Side-chain swaps in a nanobody against a NIPSNAP protein

The target is a bacterial NIPSNAP domain-containing protein.

Target sequence: MLVEERIYVLHTEVRLADYLETYENVGLPAQRRLLGGFLGYFVTEFGVQNQLTHLWAYEDLEQRRERRALLAQDADWQACLAVIRPMIRTMENKIMYPTSFSPIRSLPVSSTDEGTAFAWPQA

Starting nanobody, numbered sequentially along the chain: QLQLVESGGGLVQAGGSLRLSCTASGSTLPMGWFRQGPGKEREFVAVIFRSTGGTYYVDSVKGRFTISRDNAKNTLYLQMNSLKSEDTAVYYCAALAKDGGRAHLYWGKGTRVTVSS

Structure prediction before any mutation:
């Protein structure tokens, strides 16, 4: 299993709410259907402003290549990109592998697994 | 099937103004304008968002072009001021809309704008 971190920084004049509305309504459904391993989509509170970080899981680089090729041909994804791509100033990515103590370390991934749920230890 | 019909293109002298209109046959999400100049690829010009009314422009038109929409009339406008020869292009209206639970980007047929020196 690997995890891809993708980092976008939007142009300063872009309203983050406009980007997220278009992405959530149009782009995200296509990506979830075609990529599958959605781990999260985050907005930076402090640090680089207008920055988004999103994480995707794949079995290997070949699965990633195949699924992203399907995404590139998807009409909903292409429609989303026509709107959001001009809003993006920079894009970066990393390919990462989980450690043995990561709660997310094998596929399939479920957000309802106890390994991903937080609870304070009882005193 | 969403239909987009542009109007308002024409010939204008440099420094002049034009207003483009685009009427949609139904509800849309964001709407925008793209243009294709002679021998060039189609490029983004401006977008306006339905819920926020937020706008975003390509740098080359900022301060000169204003995008607006009338949601009651399903009509998009582009006010183009201080026109330059490099603004000569076919201008396309574009809109995102859902059809059968899937989103699609719809295009008008375009309206030609020619800016003479």
């Amino acid at each position: 299993m690997l995890v891809e971190e993708r980092i976008y920084v939007l142009h300063t004049e872009v309203r983050l709410a406009d980007y997220l509305e278009t992405y959530e309504n149009v782009g995200l459904p296509a990506q979830r259907r075609l990529l599958g391993g959605f781990l999260g989509y985050f907005v930076t509170e402090f640090g680089v402003q207008n920055q988004l970080t999103h994480l995707w899981a794949y079995e290997d680089l070949e699965q990633r290549r195949e699924r992203r090729a399907l995404l590139a041909q998807d009409a909903d994804w292409q429609a989303c990109l026509a709107v959001i791509r001009p809003m993006i100033r920079t894009m970066e990515n990393k390919i990462m592998y989980p450690t043995s103590f990561s709660p997310i370390r094998s596929l399939p991934v479920s957000s309802t697994d106890e390994g991903t749920a937080f609870a304070w230890p009882q005193a | 099937q969403l239909q987009l019909v542009e109007s308002g293109g024409g010939l204008v002298q440099a420094g002049g103004s034009l207003r483009l209109s685009c009427t949609a046959s139904g509800s849309t999400l964001p709407m925008g304008w793209f243009r294709q100049g002679p021998g060039k690829e189609r490029e983004f010009v401006a977008v306006i968002f339905r819920s926020t009314g937020g706008t975003y422009y390509v740098d080359s038109v900022k301060g000169r072009f204003t995008i607006s929409r009338d949601n009651a009339k399903n009509t998009l406008y582009l006010q183009m001021n201080s026109l330059k020869s490099e603004d000569t292009a076919v201008y396309y209206c574009a809109a995102l809309a859902k059809d059968g639970g899937r989103a699609h980007l719809y295009w008008g047929k375009g309206t030609r704008v020619t800016v003479s020196s």

All structures and binding effects here are computed, not measured.

The first candidate carries H104T, and its predicted affinity falls below that of the starting design, which remains the parent. Binder His104 only grazes target Ala79, and threonine finds no lasting partner. Elsewhere, binder Pro30 loses its packing against target Val83, as does binder Tyr56 against target His11. The cost may therefore come from a shift in how the nanobody sits.

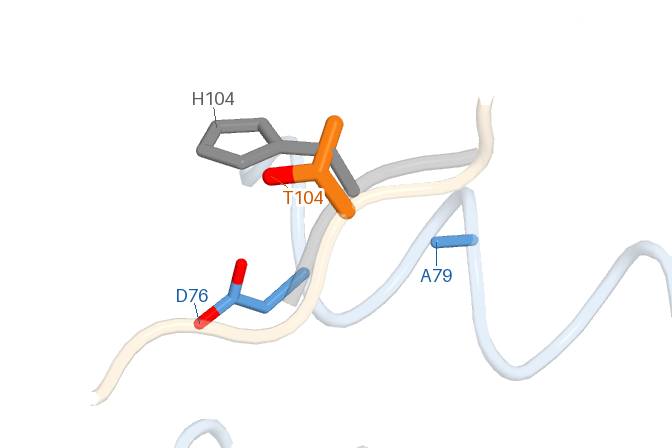
H104T beside target Asp76 and Ala79, with the old side chain in gray, the new one in orange and target residues in blue. In every panel, a dashed line is a polar contact in that particular model; the text goes by what most predictions agree on, which may be fewer bonds.

Against the parent, the T52E candidate loses on predicted affinity. Binder Thr52 makes a backbone hydrogen bond to target Arg15, and it both hydrogen-bonds to and rests against target Asp18. Glutamate keeps the backbone bond and adds a salt bridge to Arg15, but gives up Asp18. A small hydroxyl-bearing side chain probably suits that aspartate better than another negative charge does.

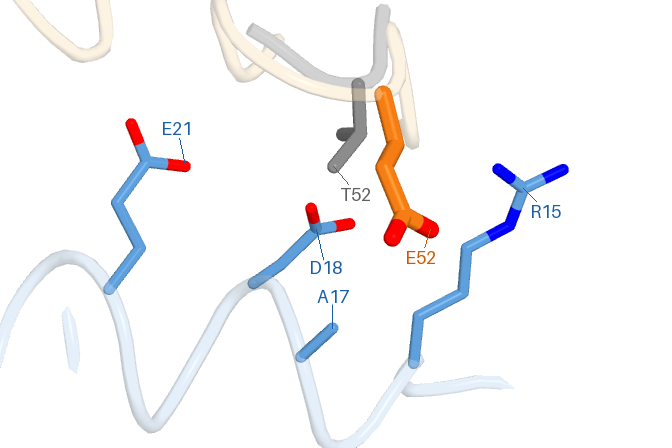
T52E with target Arg15, Ala17, Asp18 and Glu21.

The candidate combining R50V and A103G is predicted to gain affinity, and it becomes the parent. Binder position 50 has no stable contact with the target as either arginine or valine. Binder Ala103 lies against target Val26 and makes a backbone hydrogen bond to target Asp76, whereas glycine only brushes them. These thinner contacts do not explain the gain, and neither swap can be credited alone.

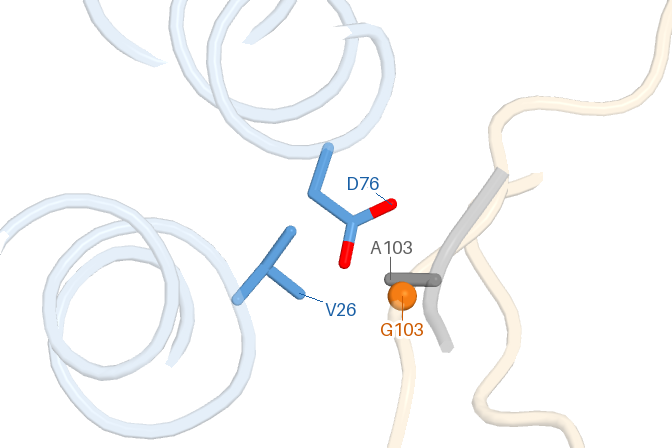
A103G near target Val26 and Asp76.

With T52I, the modelled affinity falls. Isoleucine is branched like the binder's threonine but lacks its hydroxyl. It keeps the backbone hydrogen bond to target Arg15 and leans on that residue, while the hydrogen bond and packing with target Asp18 disappear. As with glutamate, extra contact with Arg15 seems a poor trade for Asp18.

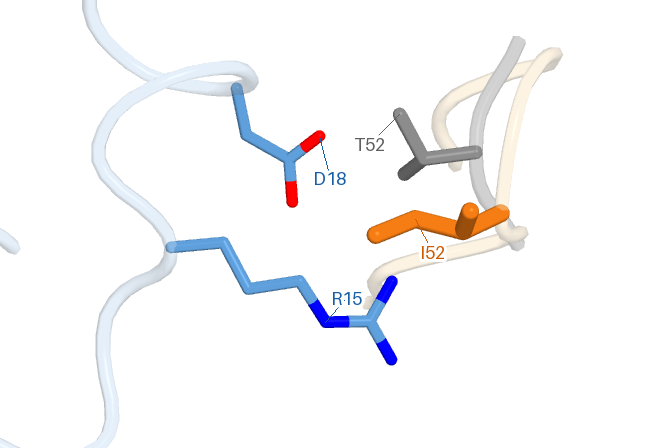
T52I with target Arg15 and Asp18.

The S51K candidate roughly ties with the parent on predicted affinity, and the swap is not kept. Binder Ser51 hydrogen-bonds to target Glu21, and lysine replaces that bond with a salt bridge. The charges match, but the cost of ordering a long side chain and pulling it from water may cancel the benefit.

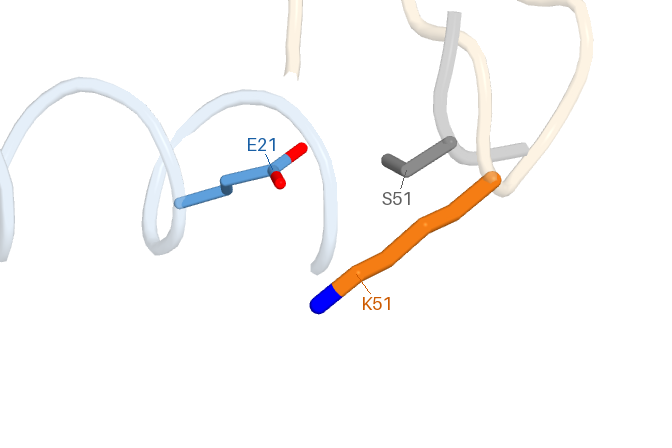
S51K beside target Glu21.

The candidate with P30L and T52N is expected to lose affinity. Binder Pro30 only skims target Thr22 and Val83 in this parent, and leucine settles against Thr22. At binder position 52, asparagine hydrogen-bonds to target Arg15 and Asp18, but it lacks threonine's backbone bond to Arg15, and its packing moves from Asp18 to Arg15. Either the altered polar geometry or the bulkier residue at 30 could be responsible.

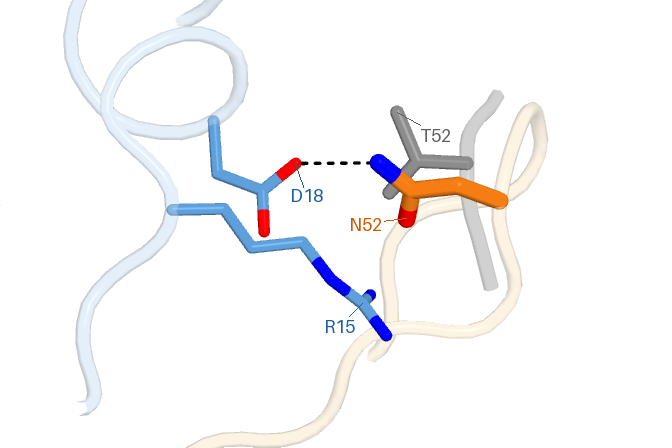
T52N with target Arg15 and Asp18.

With T28S, the computed affinity drops. Neither threonine nor serine at binder position 28 stays in touch with the target, so the contacts offer no explanation. The swap removes only a methyl group, which might change the shape the binder's loop prefers.

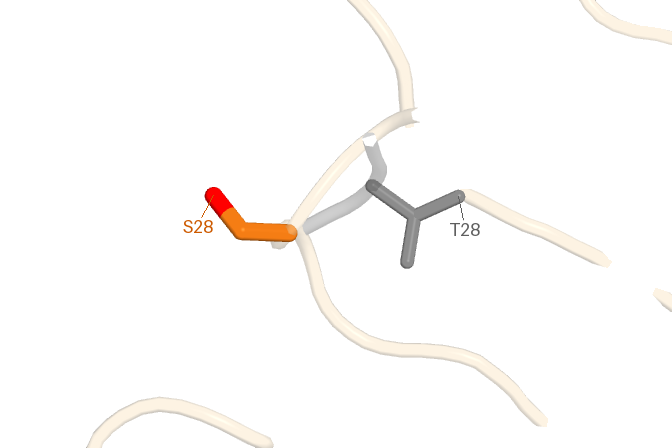
T28S, with the old binder laid onto the new pose and no target residue near enough to draw.

Against the parent, the candidate with Y56N and L105W loses heavily on predicted affinity. Binder Tyr56 lies across target Glu13, Val14, Pro86 and Met87 and hydrogen-bonds to the backbone of Pro86. The shorter asparagine hardly reaches Pro86 and Met87. Binder Trp105 extends leucine's contact with target Ala79 to Val26 and Val83, and binder Leu29 picks up target Asn25. Losing the tyrosine's contacts is the likelier cause, although the pair does not isolate it.

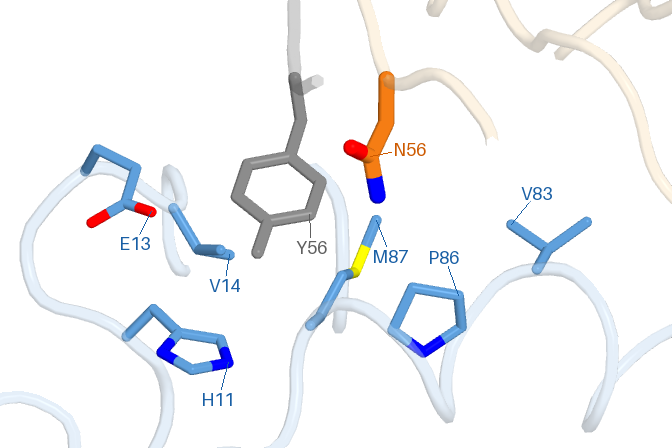
Y56N among target His11, Glu13, Val14, Val83, Pro86 and Met87.

The G103H candidate is predicted to keep about the affinity of the parent, so glycine stays. Where binder Gly103 makes only glancing contact, histidine presses on target Val26 and restores the backbone hydrogen bond to target Asp76. These are the contacts alanine makes in the starting design, and their return without a gain suggests that they add little overall.

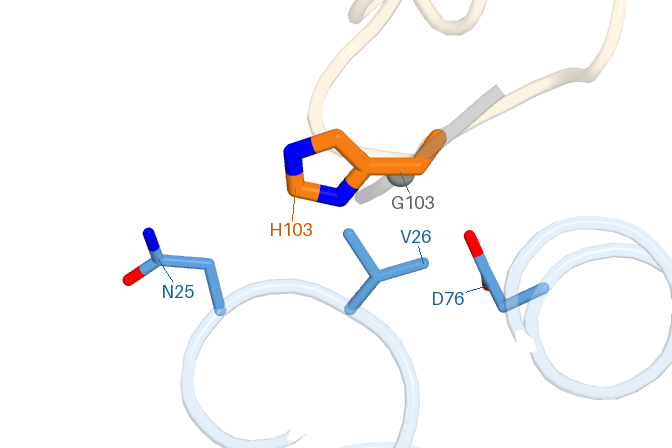
G103H with target Asn25, Val26 and Asp76.

With Y56Q, the predicted affinity falls sharply. Glutamine at binder position 56 holds on to target Met87 but loses the packing with Glu13, Val14 and Pro86, along with the hydrogen bond to the Pro86 backbone. This time the swap stands alone, so the loss belongs to this position. A flexible amide apparently cannot replace a broad ring lying on a largely nonpolar patch.

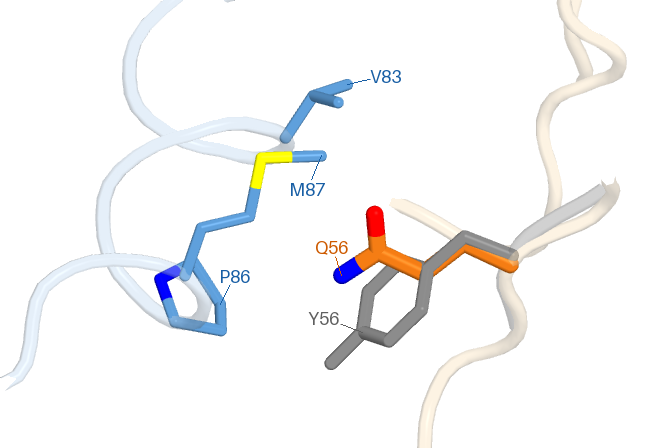
Y56Q with target Val83, Pro86 and Met87, the old binder laid onto the new pose.

The candidate with R102K and L105Y trails the parent on modelled affinity. Binder Arg102 rests on target Asp76 and forms a salt bridge with it, though it also lies near the like charge of target Arg33. Lysine leaves both and merely grazes target Asn25. Binder Tyr105 keeps leucine's contact with target Ala79 and adds Val26, while binder Lys98 gains packing against Asn25. The lost salt bridge may outweigh these additions, but the larger ring at 105 could carry its own cost.

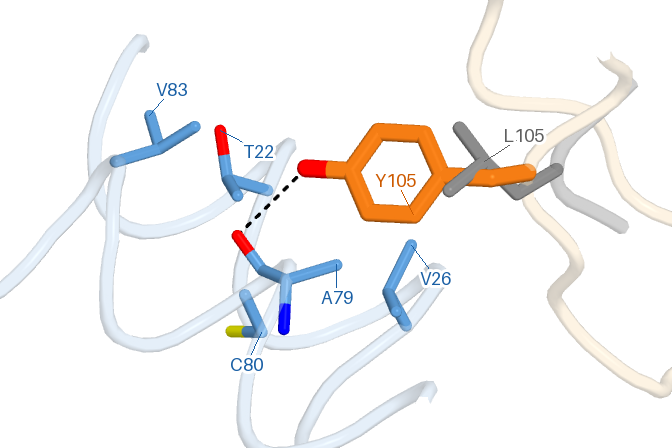
L105Y with target Thr22, Val26, Ala79, Cys80 and Val83, the old binder laid onto the new pose.

The Y56L candidate is expected to lose affinity. Leucine at binder position 56 still meets target Glu13, Val14, Pro86 and Met87, but cannot make tyrosine's hydrogen bond to the Pro86 backbone. The loss is milder than with glutamine, which suggests that nonpolar bulk does part of the job and the hydroxyl-bearing ring does the rest.

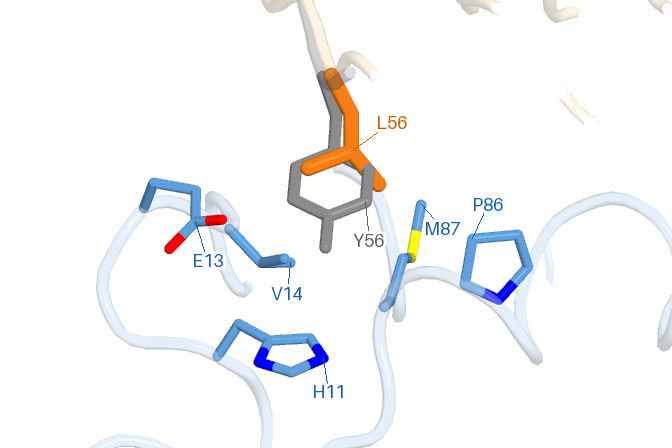
Y56L among target His11, Glu13, Val14, Pro86 and Met87.

With Y56P and G103Y together, the computed affinity drops steeply. Proline at binder position 56 retains only faint contact with target Val14 and Met87, and it may also distort the binder's strand. Binder Tyr103 reaches further than glycine and lies against target Asn25 and Val26. Binder Thr52 gains target Ala17, and binder Leu96 gains target Val83. These additions apparently fall well short of what Tyr56 supplies.

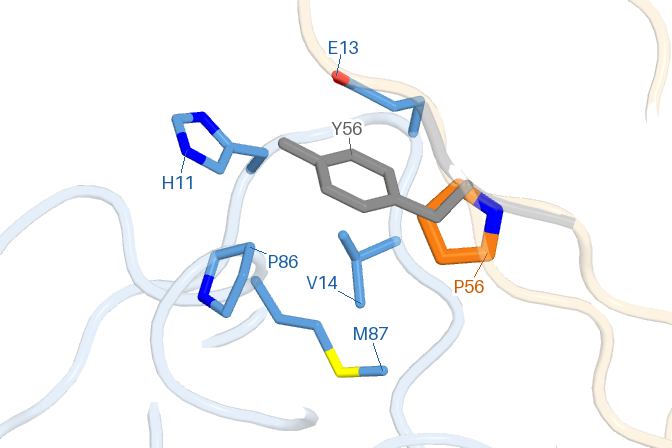
Y56P with target His11, Glu13, Val14, Pro86 and Met87.

Against the parent, the candidate with F49P and Y56R loses by a wide margin on predicted affinity. In the parent, binder Phe49 sits against target Asp18, Val83 and Met87, sharing Met87 with binder Tyr56. The candidate cannot be placed reliably on the target, so its contacts are unknown. Trading both rings for a proline and a charged side chain plausibly removes much of the nonpolar fit.

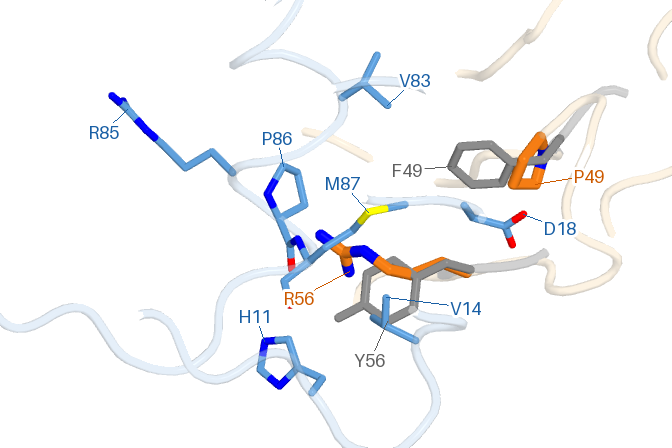
Y56R and F49P laid onto the earlier design's pose, with target His11, Val14, Asp18, Val83, Arg85, Pro86 and Met87.

The candidate with T52I and Y56M is predicted to lose a great deal of affinity. Binder Ile52 touches target Arg15 and Asp18 without threonine's hydrogen bonds. Binder Met56 covers target Pro86 and Met87 but gives up Glu13, Val14 and the bond to the Pro86 backbone. Elsewhere, binder Leu29 meets target Asn25, and binder Ser51 gains a backbone hydrogen bond to target Glu21. T52I is already unfavorable alone, and the deeper loss here suggests that methionine adds to the damage.

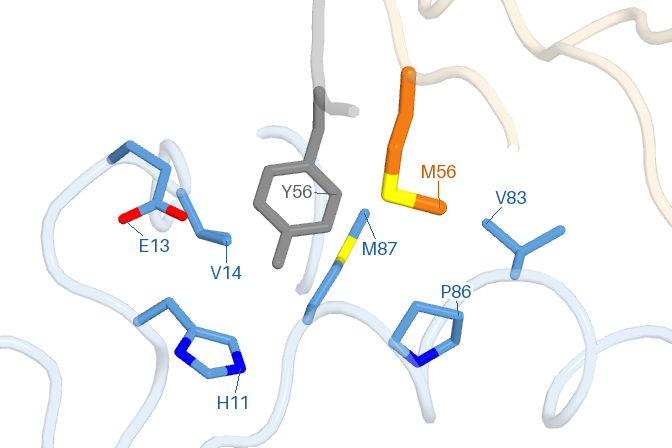
Y56M among target His11, Glu13, Val14, Val83, Pro86 and Met87.

With F49I and L105R, the modelled affinity falls far below the parent's. The swaps remove the binder's Phe49 ring from target Asp18, Val83 and Met87, and introduce a charge where binder Leu105 meets target Ala79. No trustworthy arrangement of the complex emerges, so new contacts cannot be read. Poorer filling at 49, a charge beside a nonpolar surface, or both could be the cause.

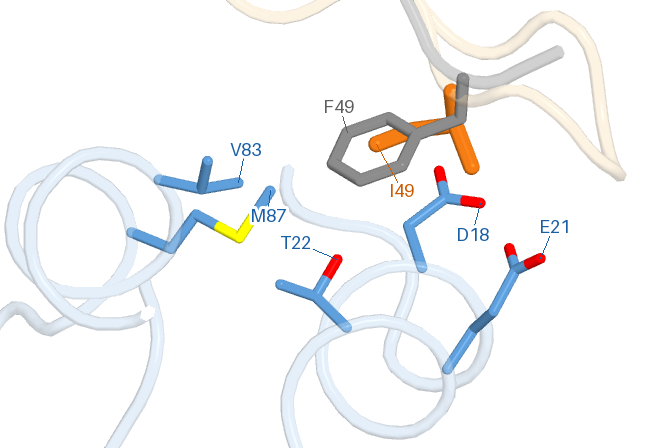
F49I laid onto the earlier design's pose, with target Asp18, Glu21, Thr22, Val83 and Met87.

The Y56I candidate loses to the parent on predicted affinity. Of the target residues that binder Tyr56 covers, isoleucine keeps only Met87, and the hydrogen bond to the Pro86 backbone is gone. Binder Leu29 gains contact with target Asn25. Glutamine keeps the same partner yet fares much worse, so a nonpolar side chain seems the more tolerable substitute here.

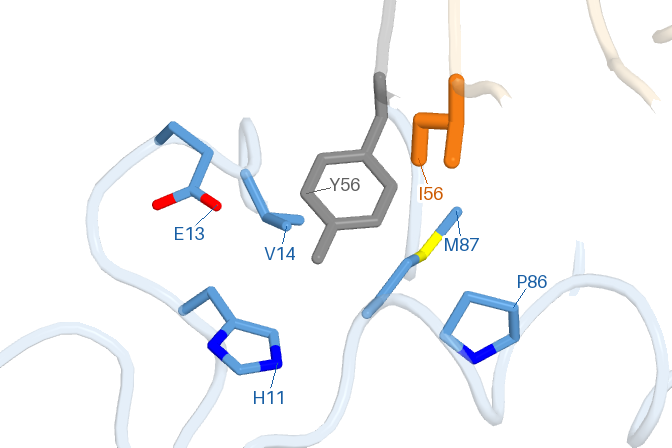
Y56I with target His11, Glu13, Val14, Pro86 and Met87.

The candidate with G54H and Y56K is expected to suffer a large loss of affinity. Binder Gly54 lies just within reach of target Arg15 and Asp18, where a histidine might crowd the interface. Lysine puts a charge in place of the binder's ring on target Val14, Pro86 and Met87. The modelled placement is too uncertain to show new contacts, so both explanations rest on the parent's structure.

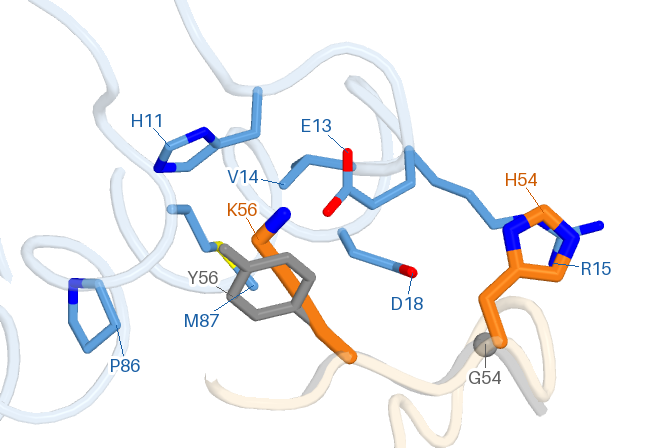
Y56K and G54H laid onto the earlier design's pose, with target His11, Glu13, Val14, Arg15, Asp18, Pro86 and Met87.

With P30S, the predicted affinity rises sharply, and this candidate becomes the parent. Binder Pro30 skims target Thr22 and Val83, and serine only brushes Val83, so direct contact does not explain the gain. Elsewhere, binder Leu96 regains its starting contact with target Val83, as does binder Lys98 with target Asn25. A small residue free of proline's backbone constraint may let the binder's loops settle better. Leucine also lifts that constraint, but it is bulkier and appears only alongside T52N.

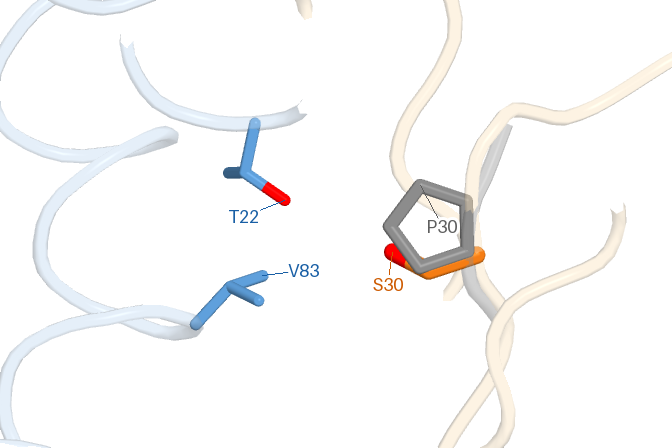
P30S near target Thr22 and Val83.

The best design overall carries P30S, R50V and A103G. Its predicted affinity is far above that of the starting nanobody, and its interface is modelled with confidence.

Final sequence: QLQLVESGGGLVQAGGSLRLSCTASGSTLSMGWFRQGPGKEREFVAVIFVSTGGTYYVDSVKGRFTISRDNAKNTLYLQMNSLKSEDTAVYYCAALAKDGGRGHLYWGKGTRVTVSS

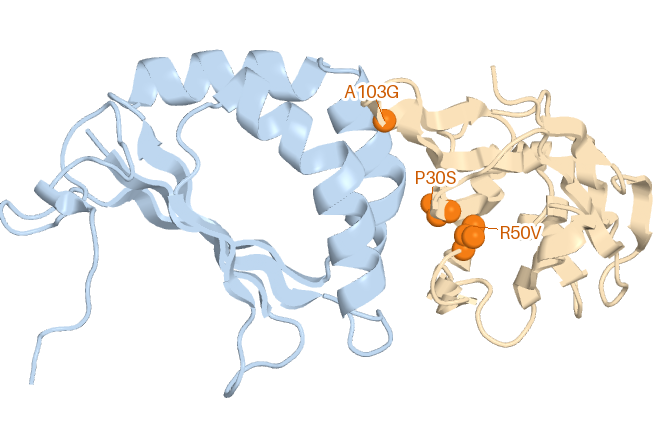
The whole final complex, with the target in pale blue, the binder in pale orange and the side chains changed by P30S, R50V and A103G as orange spheres.

Against this target, the predictions most clearly favor tyrosine at binder position 56. In the final design it covers target His11, Glu13, Val14, Pro86 and Met87 and hydrogen-bonds to His11 and the Pro86 backbone. Every candidate that replaces it does worse, with leucine and isoleucine costing least. They also favor threonine at binder position 52, small and polar enough to both fit against and hydrogen-bond to target Asp18 while keeping a backbone bond to Arg15. At binder position 51, serine and lysine serve about equally as partners for target Glu21.

The favored design also presents nonpolar side chains to the target's helices. Binder Phe49 meets target Val83 and Met87, binder Leu96 meets target Val26, Ala79 and Val83, and binder Leu105 meets Ala79. Binder Phe34 and Phe44 rest on target Ala82 and Pro86, respectively. Salt bridges join binder Arg102 to target Asp76 and binder Lys62 to target Glu13. The case for keeping Phe49, Arg102 and Leu105 comes only from paired swaps, and the other residues in this group are untested.

The predicted gains come from binder positions with little or no final contact: serine at 30, and valine at 50 together with glycine at 103. The predictions argue against removing the Tyr56 ring, against an acidic or purely nonpolar residue at binder position 52, and against assuming that residues with little contact, such as binder Thr28 and His104, are free to change. Larger side chains at binder positions 103 and 105 add contacts, but no candidate carrying them improves on its parent.